Biochemist: The site on the amidohydrolase RutB mixes nonpolar side chains, charged groups and exposed backbone across loops and helices. How does a nanobody cover such a surface while making up for the water it displaces?

The target sequence is: MSETALILIDMQNDFLNKEGAYSRAGVTSENLAKLPGQLAPVVNKYRDTGSWIISTHFTLVPGKGGEPLISEHLKKLRPFLAKGDFVSGSFGHGLIDELGPSDVVIEKIAYSAFYMTRLEWVLEYLKIKDLVFGGIVTNGGVSSTVRDAHVRGYNCTVLSDGCAAFDNNVHQVSIQALESIARVVTCNNIISEMDK

The starting nanobody is: QVQLVESGGGLVQAGGSLRLSCAASGFLSRIIGMAWYRQAPGKQRELVAAIYNGGGITYADFVKGRFTISRGNAKNTVYLQMNSLSVEDTAVYYCATLRLLSSGGVETYWGQGTQVTVSS

This is the structural model for those sequences.
């Protein structure tokens, strides 16, 4: 019986694949590029033990004529986002092959994977209290989601080498900031803990 | 610290064409693309077209194939070829640079703009 879930934050083709939206814009990072290889062993361990793997997917909701419903703030920060990017059902929206498949897909419209999503309902239905977080980016979707999980009473663990940001210093500071609300461990350490 | 110089605006008859040019100079580190925006009187500034270092090109829906964005031989130069102009295209056109921040966000830096006026 599993009371734990691995939460993969936004490990999507549009963020990480050479054919995705971010690569098209030239918005890439070696830190992000290395992350699939670092996370894969944890994902494999969760799959092998029958524990839950939940992937969250940043989603641009198509409006009239397929135009994305996107906040003014996000448009300013991500001006390269275009019609067709991050659309549910598209290649770009999907979880990268290296980590797939997940058991549950949660679509999100903001940094936090809890904000106006089915995530909390799913976790309560499955009676999961222990959450292990990996994915991108450490200072954004990961941090926002971990803080929302903490205020909801979940036991939070963050994988320090299972998360990444565009800048390594930003990543390290973000991990330090999360230590007050989450246990911080490495991918290898969480795998060892699961071996019992 | 970034300087953008737009040129090529002016008065043109409906159905006509104009070519806008923009040259960027100064501090250009971490620029990931260049773009054209426009602002008509009383309206919000809106994207017209963008061209990114990764090869991506984006056009607003209202362009409808009439405009083409391209880079010059000097990589810090961008052009906007505007064909089949209508009165609705009358606006100030702004060149912009798109800079990648350490946070992963993109910062937009604007030029002074060039007036395009389309007469019927």
């Amino acid at each position: 019986m599993s009371e734990t879930a691995l939460i993969l934050i936004d490990m999507q083709n549009d963020f990480l694949n050479k054919e995705g939206a971010y690569s098209r814009a030239g918005v890439t990072s070696e830190n992000l590029a290395k992350l699939p290889g670092q996370l894969a062993p944890v994902v494999n361990k969760y799959r092998d033990t029958g524990s839950w793997i939940i992937s969250t997917h940043f989603t641009l909701v198509p409006g009239k004529g397929g135009e994305p419903l996107i906040s003014e703030h996000l448009k300013k920060l991500r001006p390269f986002l275009a019609k067709g990017d991050f659309v549910s059902g598209s290649f770009g929206h999907g979880l990268i092959d290296e980590l797939g498949p997940s058991d549950v897909v949660i679509e999100k419209i903001a940094y936090s994977a809890f904000y106006m999503t089915r995530l909390e309902w799913v976790l309560e239905y499955l009676k999961i209290k222990d959450l292990v977080f990996g994915g991108i980016v450490t200072n954004g979707g990961v941090s926002s989601t971990v803080r929302d999980a903490h205020v909801r009473g979940y036991n939070c663990t963050v994988l320090s080498d299972g998360c990444a940001a565009f800048d390594n210093n930003v990543h390290q500071v973000s991990i330090q900031a999360l230590e007050s609300i989450a246990r911080v461990v490495t991918c290898n350490n969480i795998i060892s803990e699961m071996d019992k | 610290q970034v300087q953008l110089v737009e040129s090529g605006g002016g008065l043109v008859q409906a159905g006509g064409s104009l070519r806008l040019s923009c040259a960027a100079s100064g501090f250009l580190s971490r620029i990931i693309g260049m773009a054209w925006y426009r602002q008509a009187p009383g309206k919000q500034r809106e994207l017209v077209a963008a061209i990114y270092n990764g090869g991506g090109i984006t056009y607003a829906d209202f362009v409808k194939g009439r405009f083409t964005i391209s880079r010059g031989n000097a990589k810090n130069t961008v052009y906007l070829q505007m064909n089949s102009l209508s009165v609705e295209d009358t606006a100030v056109y702004y060149c912009a640079t798109l800079r990648l921040l350490s946070s992963g966000g993109v910062e937009t830096y604007w030029g002074q703009g060039t007036q395009v006026t389309v007469s019927s």

Structural biologist: We can compare variants, numbering residues sequentially along each chain. Every structure and every effect on binding here comes from computation rather than measurement. The best design so far serves as the parent sequence.

Biochemist: What does p.Gly56Leu do in CDR2?

Structural biologist: Gly56 makes a backbone-to-backbone hydrogen bond with target Arg24. The variant is predicted to bind far better and becomes the parent sequence. Leucine keeps that bond and nestles against target Arg24, Ala25 and Phe80. Burying this surface probably outweighs the loss of binder Tyr52's hydrogen bond to the backbone of target Pro79.

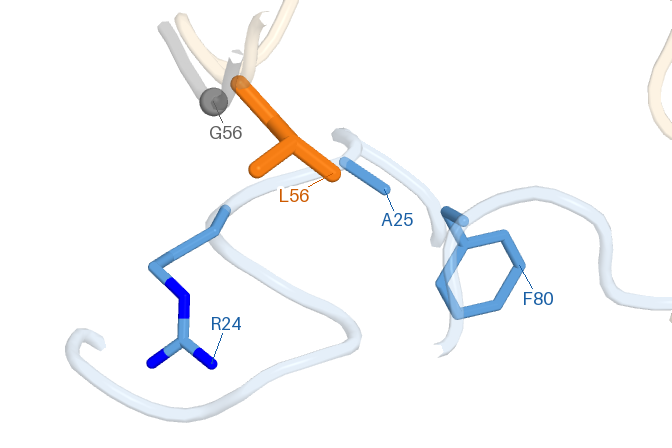
The p.Gly56Leu mutation, with the old residue in gray, the new in orange, and target Arg24, Ala25 and Phe80 in blue. Dashes in these pictures mark polar contacts in a single prediction; the text follows the consensus of the predictions, so the two can differ.

Biochemist: What about p.Gly55Lys with p.Gly104Ala?

Structural biologist: Gly55 also bonds to the backbone of target Arg24, while Gly104 in CDR3 grazes target Val27, Arg78 and Phe166. This pair is predicted to bind far worse. Lys55 keeps its bond, and Ala104 gains a backbone hydrogen bond to Arg78 and packing against Phe166. The contacts don't explain the loss, and neither mutation can be singled out.

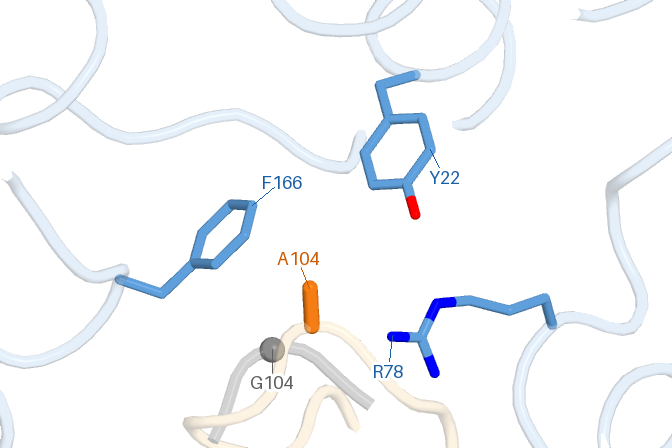
The p.Gly104Ala mutation with target Tyr22, Arg78 and Phe166.

Biochemist: And p.Gly104Asp alone?

Structural biologist: Replacing that same lightly touching glycine gives a variant predicted to bind worse. Yet aspartate forms a salt bridge with target Arg78, hydrogen bonds to Tyr22 and lies against Tyr22 and Phe166. Perhaps this turn needs glycine's flexibility more than extra contacts.

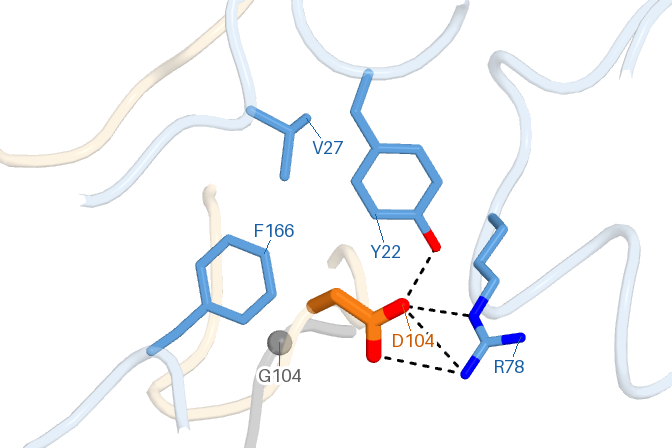
The p.Gly104Asp mutation with target Tyr22, Val27, Arg78 and Phe166.

Biochemist: How does p.Tyr52Ala fare?

Structural biologist: This CDR2 tyrosine rests on target Ala25 and Phe80 and hydrogen bonds to Phe80's backbone. With alanine, the nanobody is predicted to bind far worse and cannot be placed reliably. A methyl group presumably replaces neither the ring's surface nor its hydroxyl.

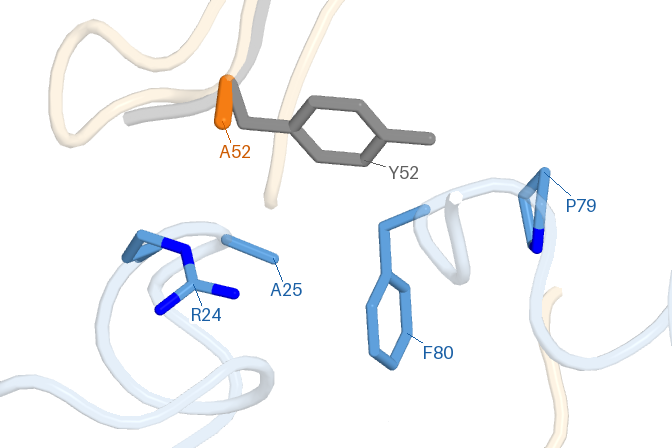
The p.Tyr52Ala mutation laid onto the parent's pose, with target Arg24, Ala25, Pro79 and Phe80.

Biochemist: What happens with p.Gly54Leu and p.Gly104Val?

Structural biologist: Gly54 in CDR2 skims target Ser23 through Gly26, and Gly104 brushes target Val27, Arg78 and Phe166. The variant is predicted to bind worse. Leu54 meets Gly26, Val104's backbone bonds to Arg78, and binder Ser102 reaches Phe166. However, binder Leu56 loses its bond to target Arg24 and its packing against Phe80, suggesting that added bulk shifts CDR2.

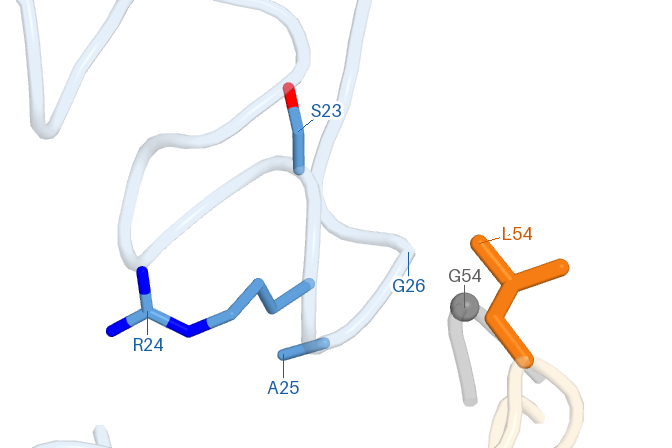
The p.Gly54Leu mutation with target Ser23, Arg24, Ala25 and Gly26.

Biochemist: And p.Leu56Ile?

Structural biologist: Leu56 covers target Arg24, Ala25 and Phe80 and bonds to Arg24's backbone. Its isomer is predicted to bind far worse, leaving no trustworthy pose. Isoleucine branches closer to the backbone, so shape may matter here as well as hydrophobicity.

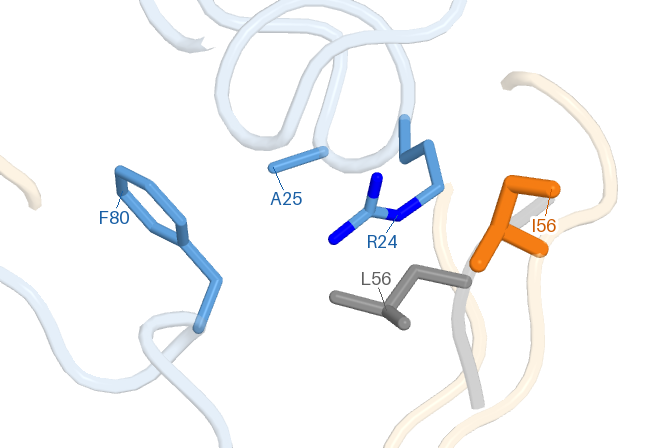
The p.Leu56Ile mutation with target Arg24, Ala25 and Phe80.

Biochemist: What comes of p.Asn53Thr with p.Ser102Pro?

Structural biologist: Asn53 in CDR2 just reaches target Ala25, and Ser102 in CDR3 sits against target Asp167. The combination is predicted to bind better, and both mutations carry forward. Thr53 grazes Ala25 and Gly26, while Pro102 stays against Asp167. Binder Ile32 and Leu100 gain packing against target Val27 and Phe166 respectively, and binder Ser103's backbone bonds to target Asn139. In exchange, binder Tyr52 loses its bond to target Phe80, and binder Val106 its backbone bond with target Leu77 and packing against Pro79. Proline may stiffen CDR3 usefully, but its contribution isn't isolated.

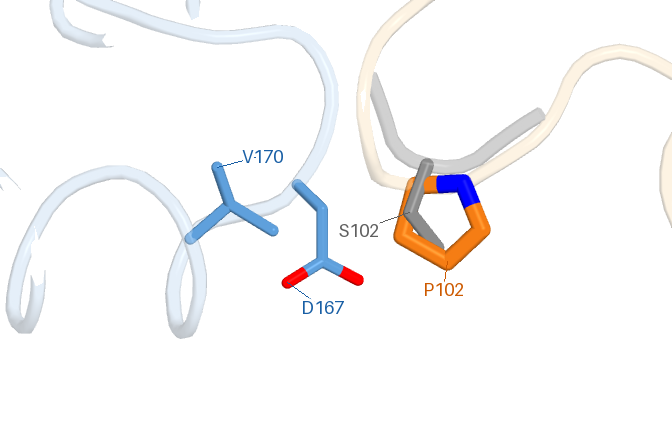
The p.Ser102Pro mutation with target Asp167 and Val170.

Biochemist: What about p.Gly54Tyr?

Structural biologist: Gly54 still skims target Ser23 through Gly26. Tyrosine there is predicted to bind far worse. It meets Gly26, and binder Val106 recovers its lost contacts, but binder Gly55 and Leu56 lose their backbone bonds to target Arg24, and binder Ile32 leaves target Val27. The ring probably pries CDR2 away.

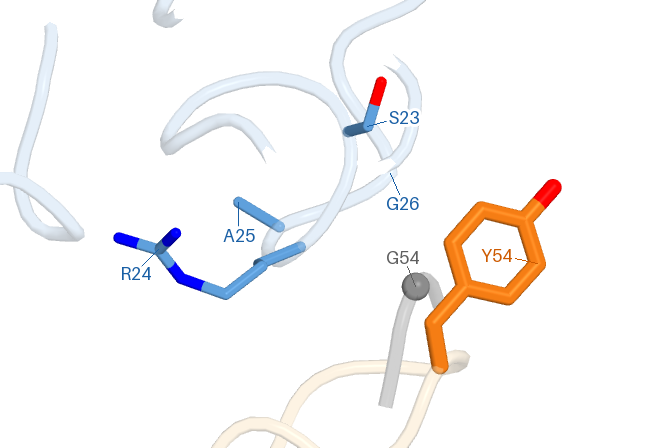
The p.Gly54Tyr mutation with target Ser23, Arg24, Ala25 and Gly26.

Biochemist: And p.Gly54Asp with p.Val106Gln?

Structural biologist: Gly54 lies along that same stretch, and Val106 in CDR3 leans on target Leu77. This variant is predicted to bind far worse, and its placement is too uncertain to read contacts from. Crowding at position 54, losing valine's nonpolar surface, or both could be responsible.

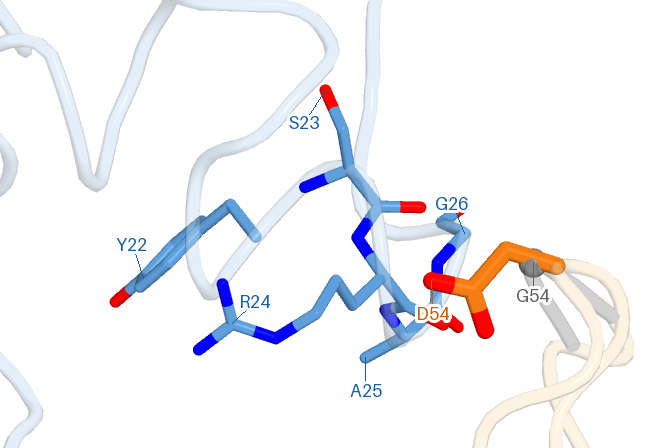
The p.Gly54Asp mutation laid onto the parent's pose, with target Tyr22 through Gly26.

Biochemist: What does p.Ser103Thr do?

Structural biologist: Ser103 bonds through its backbone to target Asn139. Predicted binding is essentially unchanged, so serine stays. Threonine keeps the bond, as expected for a main-chain contact. Binder Val106 gains packing against target Pro79, while binder Ile32 loses target Val27.

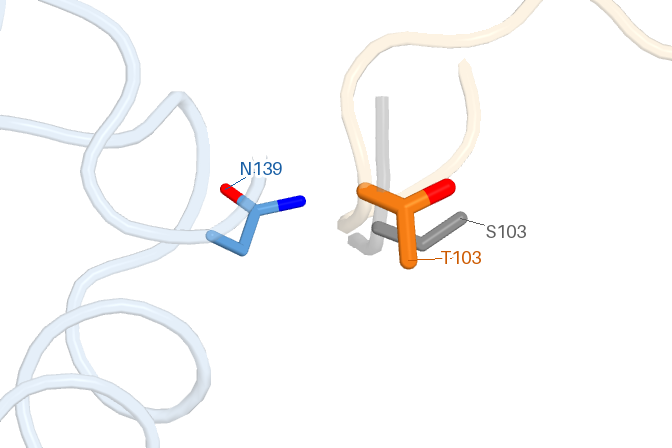
The p.Ser103Thr mutation with target Asn139.

Biochemist: How about p.Thr58Leu with p.Leu98Tyr?

Structural biologist: Thr58 in CDR2 has no lasting contact, and Leu98 in CDR3 hardly reaches target Pro79. The variant is predicted to bind better and becomes the parent sequence. Leu58 settles against target Phe80 and Tyr98 against Pro79. Binder Tyr52 regains its bond to Phe80's backbone, and binder Val106 its packing against Pro79. Together the mutations seem to enclose this nonpolar patch more fully.

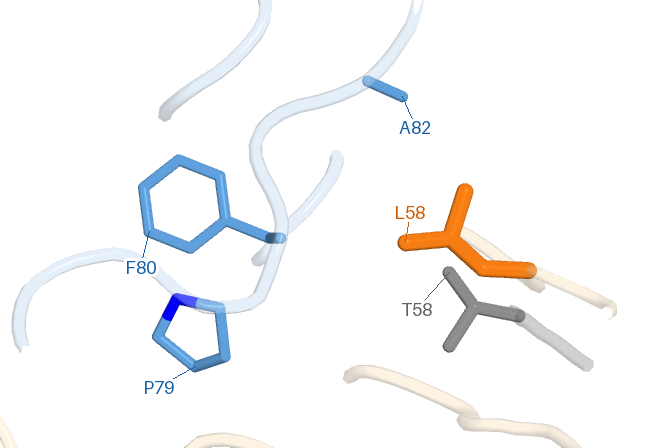
The p.Thr58Leu mutation with target Pro79, Phe80 and Ala82.

Biochemist: And p.Tyr52Val with p.Ser103Gly?

Structural biologist: Tyr52 contacts target Ala25 and Phe80, hydrogen bond included, and Ser103's backbone bonds to target Asn139. The pair is predicted to bind far worse, with no dependable pose. Losing tyrosine is the likelier cause, given the alanine variant, though glycine might also loosen CDR3.

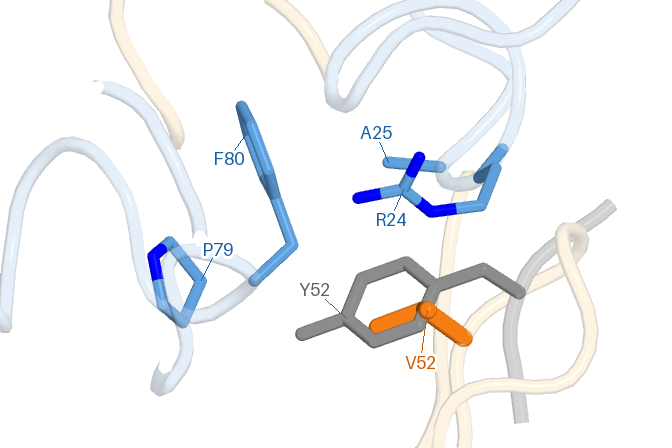
The p.Tyr52Val mutation laid onto the parent's pose, with target Arg24, Ala25, Pro79 and Phe80.

Biochemist: What does p.Ser103Thr do in this parent sequence?

Structural biologist: Serine's backbone still bonds to target Asn139. Again the variant is predicted to bind about equally well and isn't kept. The bond persists, and the extra methyl apparently adds little.

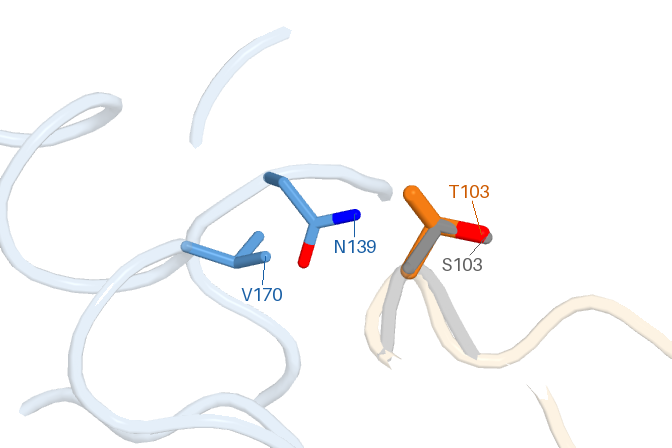
The p.Ser103Thr mutation with target Asn139 and Val170.

Biochemist: What about p.Ser29Asp with p.Pro102Arg?

Structural biologist: Ser29 in CDR1 makes no consistent contact, while Pro102 rests on target Asp167. Predicted binding stays level, so the parent sequence stands. Asp29 remains unengaged, and Arg102 keeps the packing and adds a salt bridge to Asp167. The cost of dehydrating those charges, or of losing proline's rigidity, may cancel the gain.

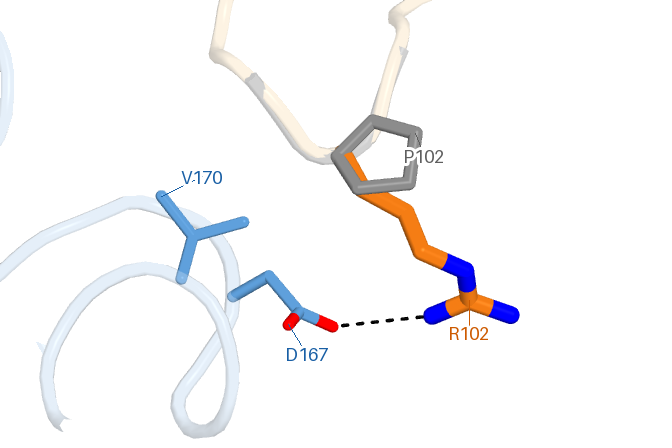
The p.Pro102Arg mutation with target Asp167 and Val170.

Biochemist: And p.Arg30Ser with p.Thr53Ile?

Structural biologist: Arg30 in CDR1 brushes target Thr28, and Thr53 grazes target Ala25 and Gly26. The variant is predicted to bind much as before, so neither mutation is retained. Ser30 has no stable partner, Ile53 lies against Gly26, and binder Gly54 gains a backbone bond with Ala25. These changes may be minor or may offset each other.

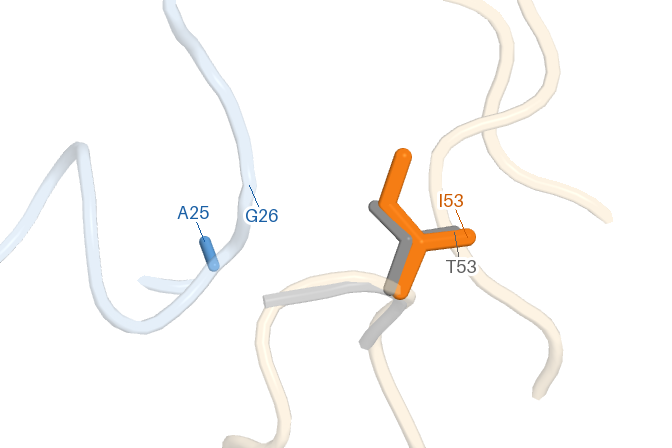
The p.Thr53Ile mutation with target Ala25 and Gly26.

Biochemist: How does p.Leu58Trp with p.Ser103His fare?

Structural biologist: Leu58 sits against target Phe80, and Ser103 bonds to target Asn139. This combination is predicted to bind worse. His103 keeps the backbone bond, but Trp58 gives up Phe80 and only grazes Ala82, while binder Leu56 loses target Ala25. Tryptophan may be too large, although histidine could contribute.

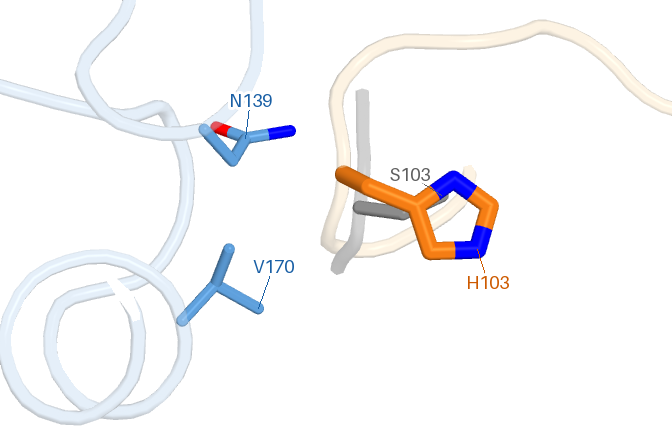
The p.Ser103His mutation with target Asn139 and Val170.

Biochemist: Which design comes out best overall?

Structural biologist: The one carrying p.Asn53Thr, p.Gly56Leu, p.Thr58Leu, p.Leu98Tyr and p.Ser102Pro. It is predicted to bind far better than the start, with a confidently modelled interface.

Its sequence is: QVQLVESGGGLVQAGGSLRLSCAASGFLSRIIGMAWYRQAPGKQRELVAAIYTGGLILYADFVKGRFTISRGNAKNTVYLQMNSLSVEDTAVYYCATYRLLPSGGVETYWGQGTQVTVSS

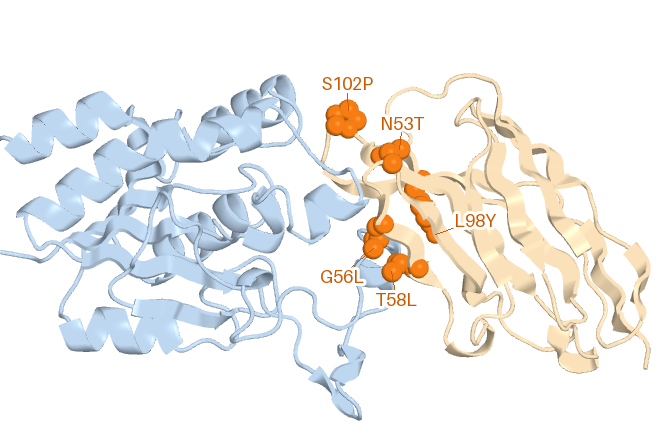
The whole final complex, with the target pale blue, the binder pale orange and side chains that differ from the start as orange spheres.

Biochemist: So what does this target want from a binder?

Structural biologist: The predictions favor well-fitted nonpolar cover over target Ala25, Pro79 and Phe80. On the binder, tyrosine at 52 and leucine at 56 have the clearest support, with Leu58 and Tyr98 helping as a pair and Val106 alongside. Binder Ile32 and Leu100 extend the cover to target Val27, and Leu100 to Phe166. Backbone hydrogen bonds supply most of the polar fit, linking binder Gly55 and Leu56 to target Arg24, Ser103 to target Asn139, and Gly104 to target Arg78.

Binder Thr53 and Pro102 are favored together, though both positions appear to tolerate alternatives, and 103 accepts serine or threonine. The predictions favor keeping glycine at 54 and 104, and less certainly at 55. They disfavor shrinking Tyr52, isoleucine at 56, possibly tryptophan at 58, and bulk that disturbs CDR2's backbone bonds. Added salt bridges bring no predicted gain in these variants.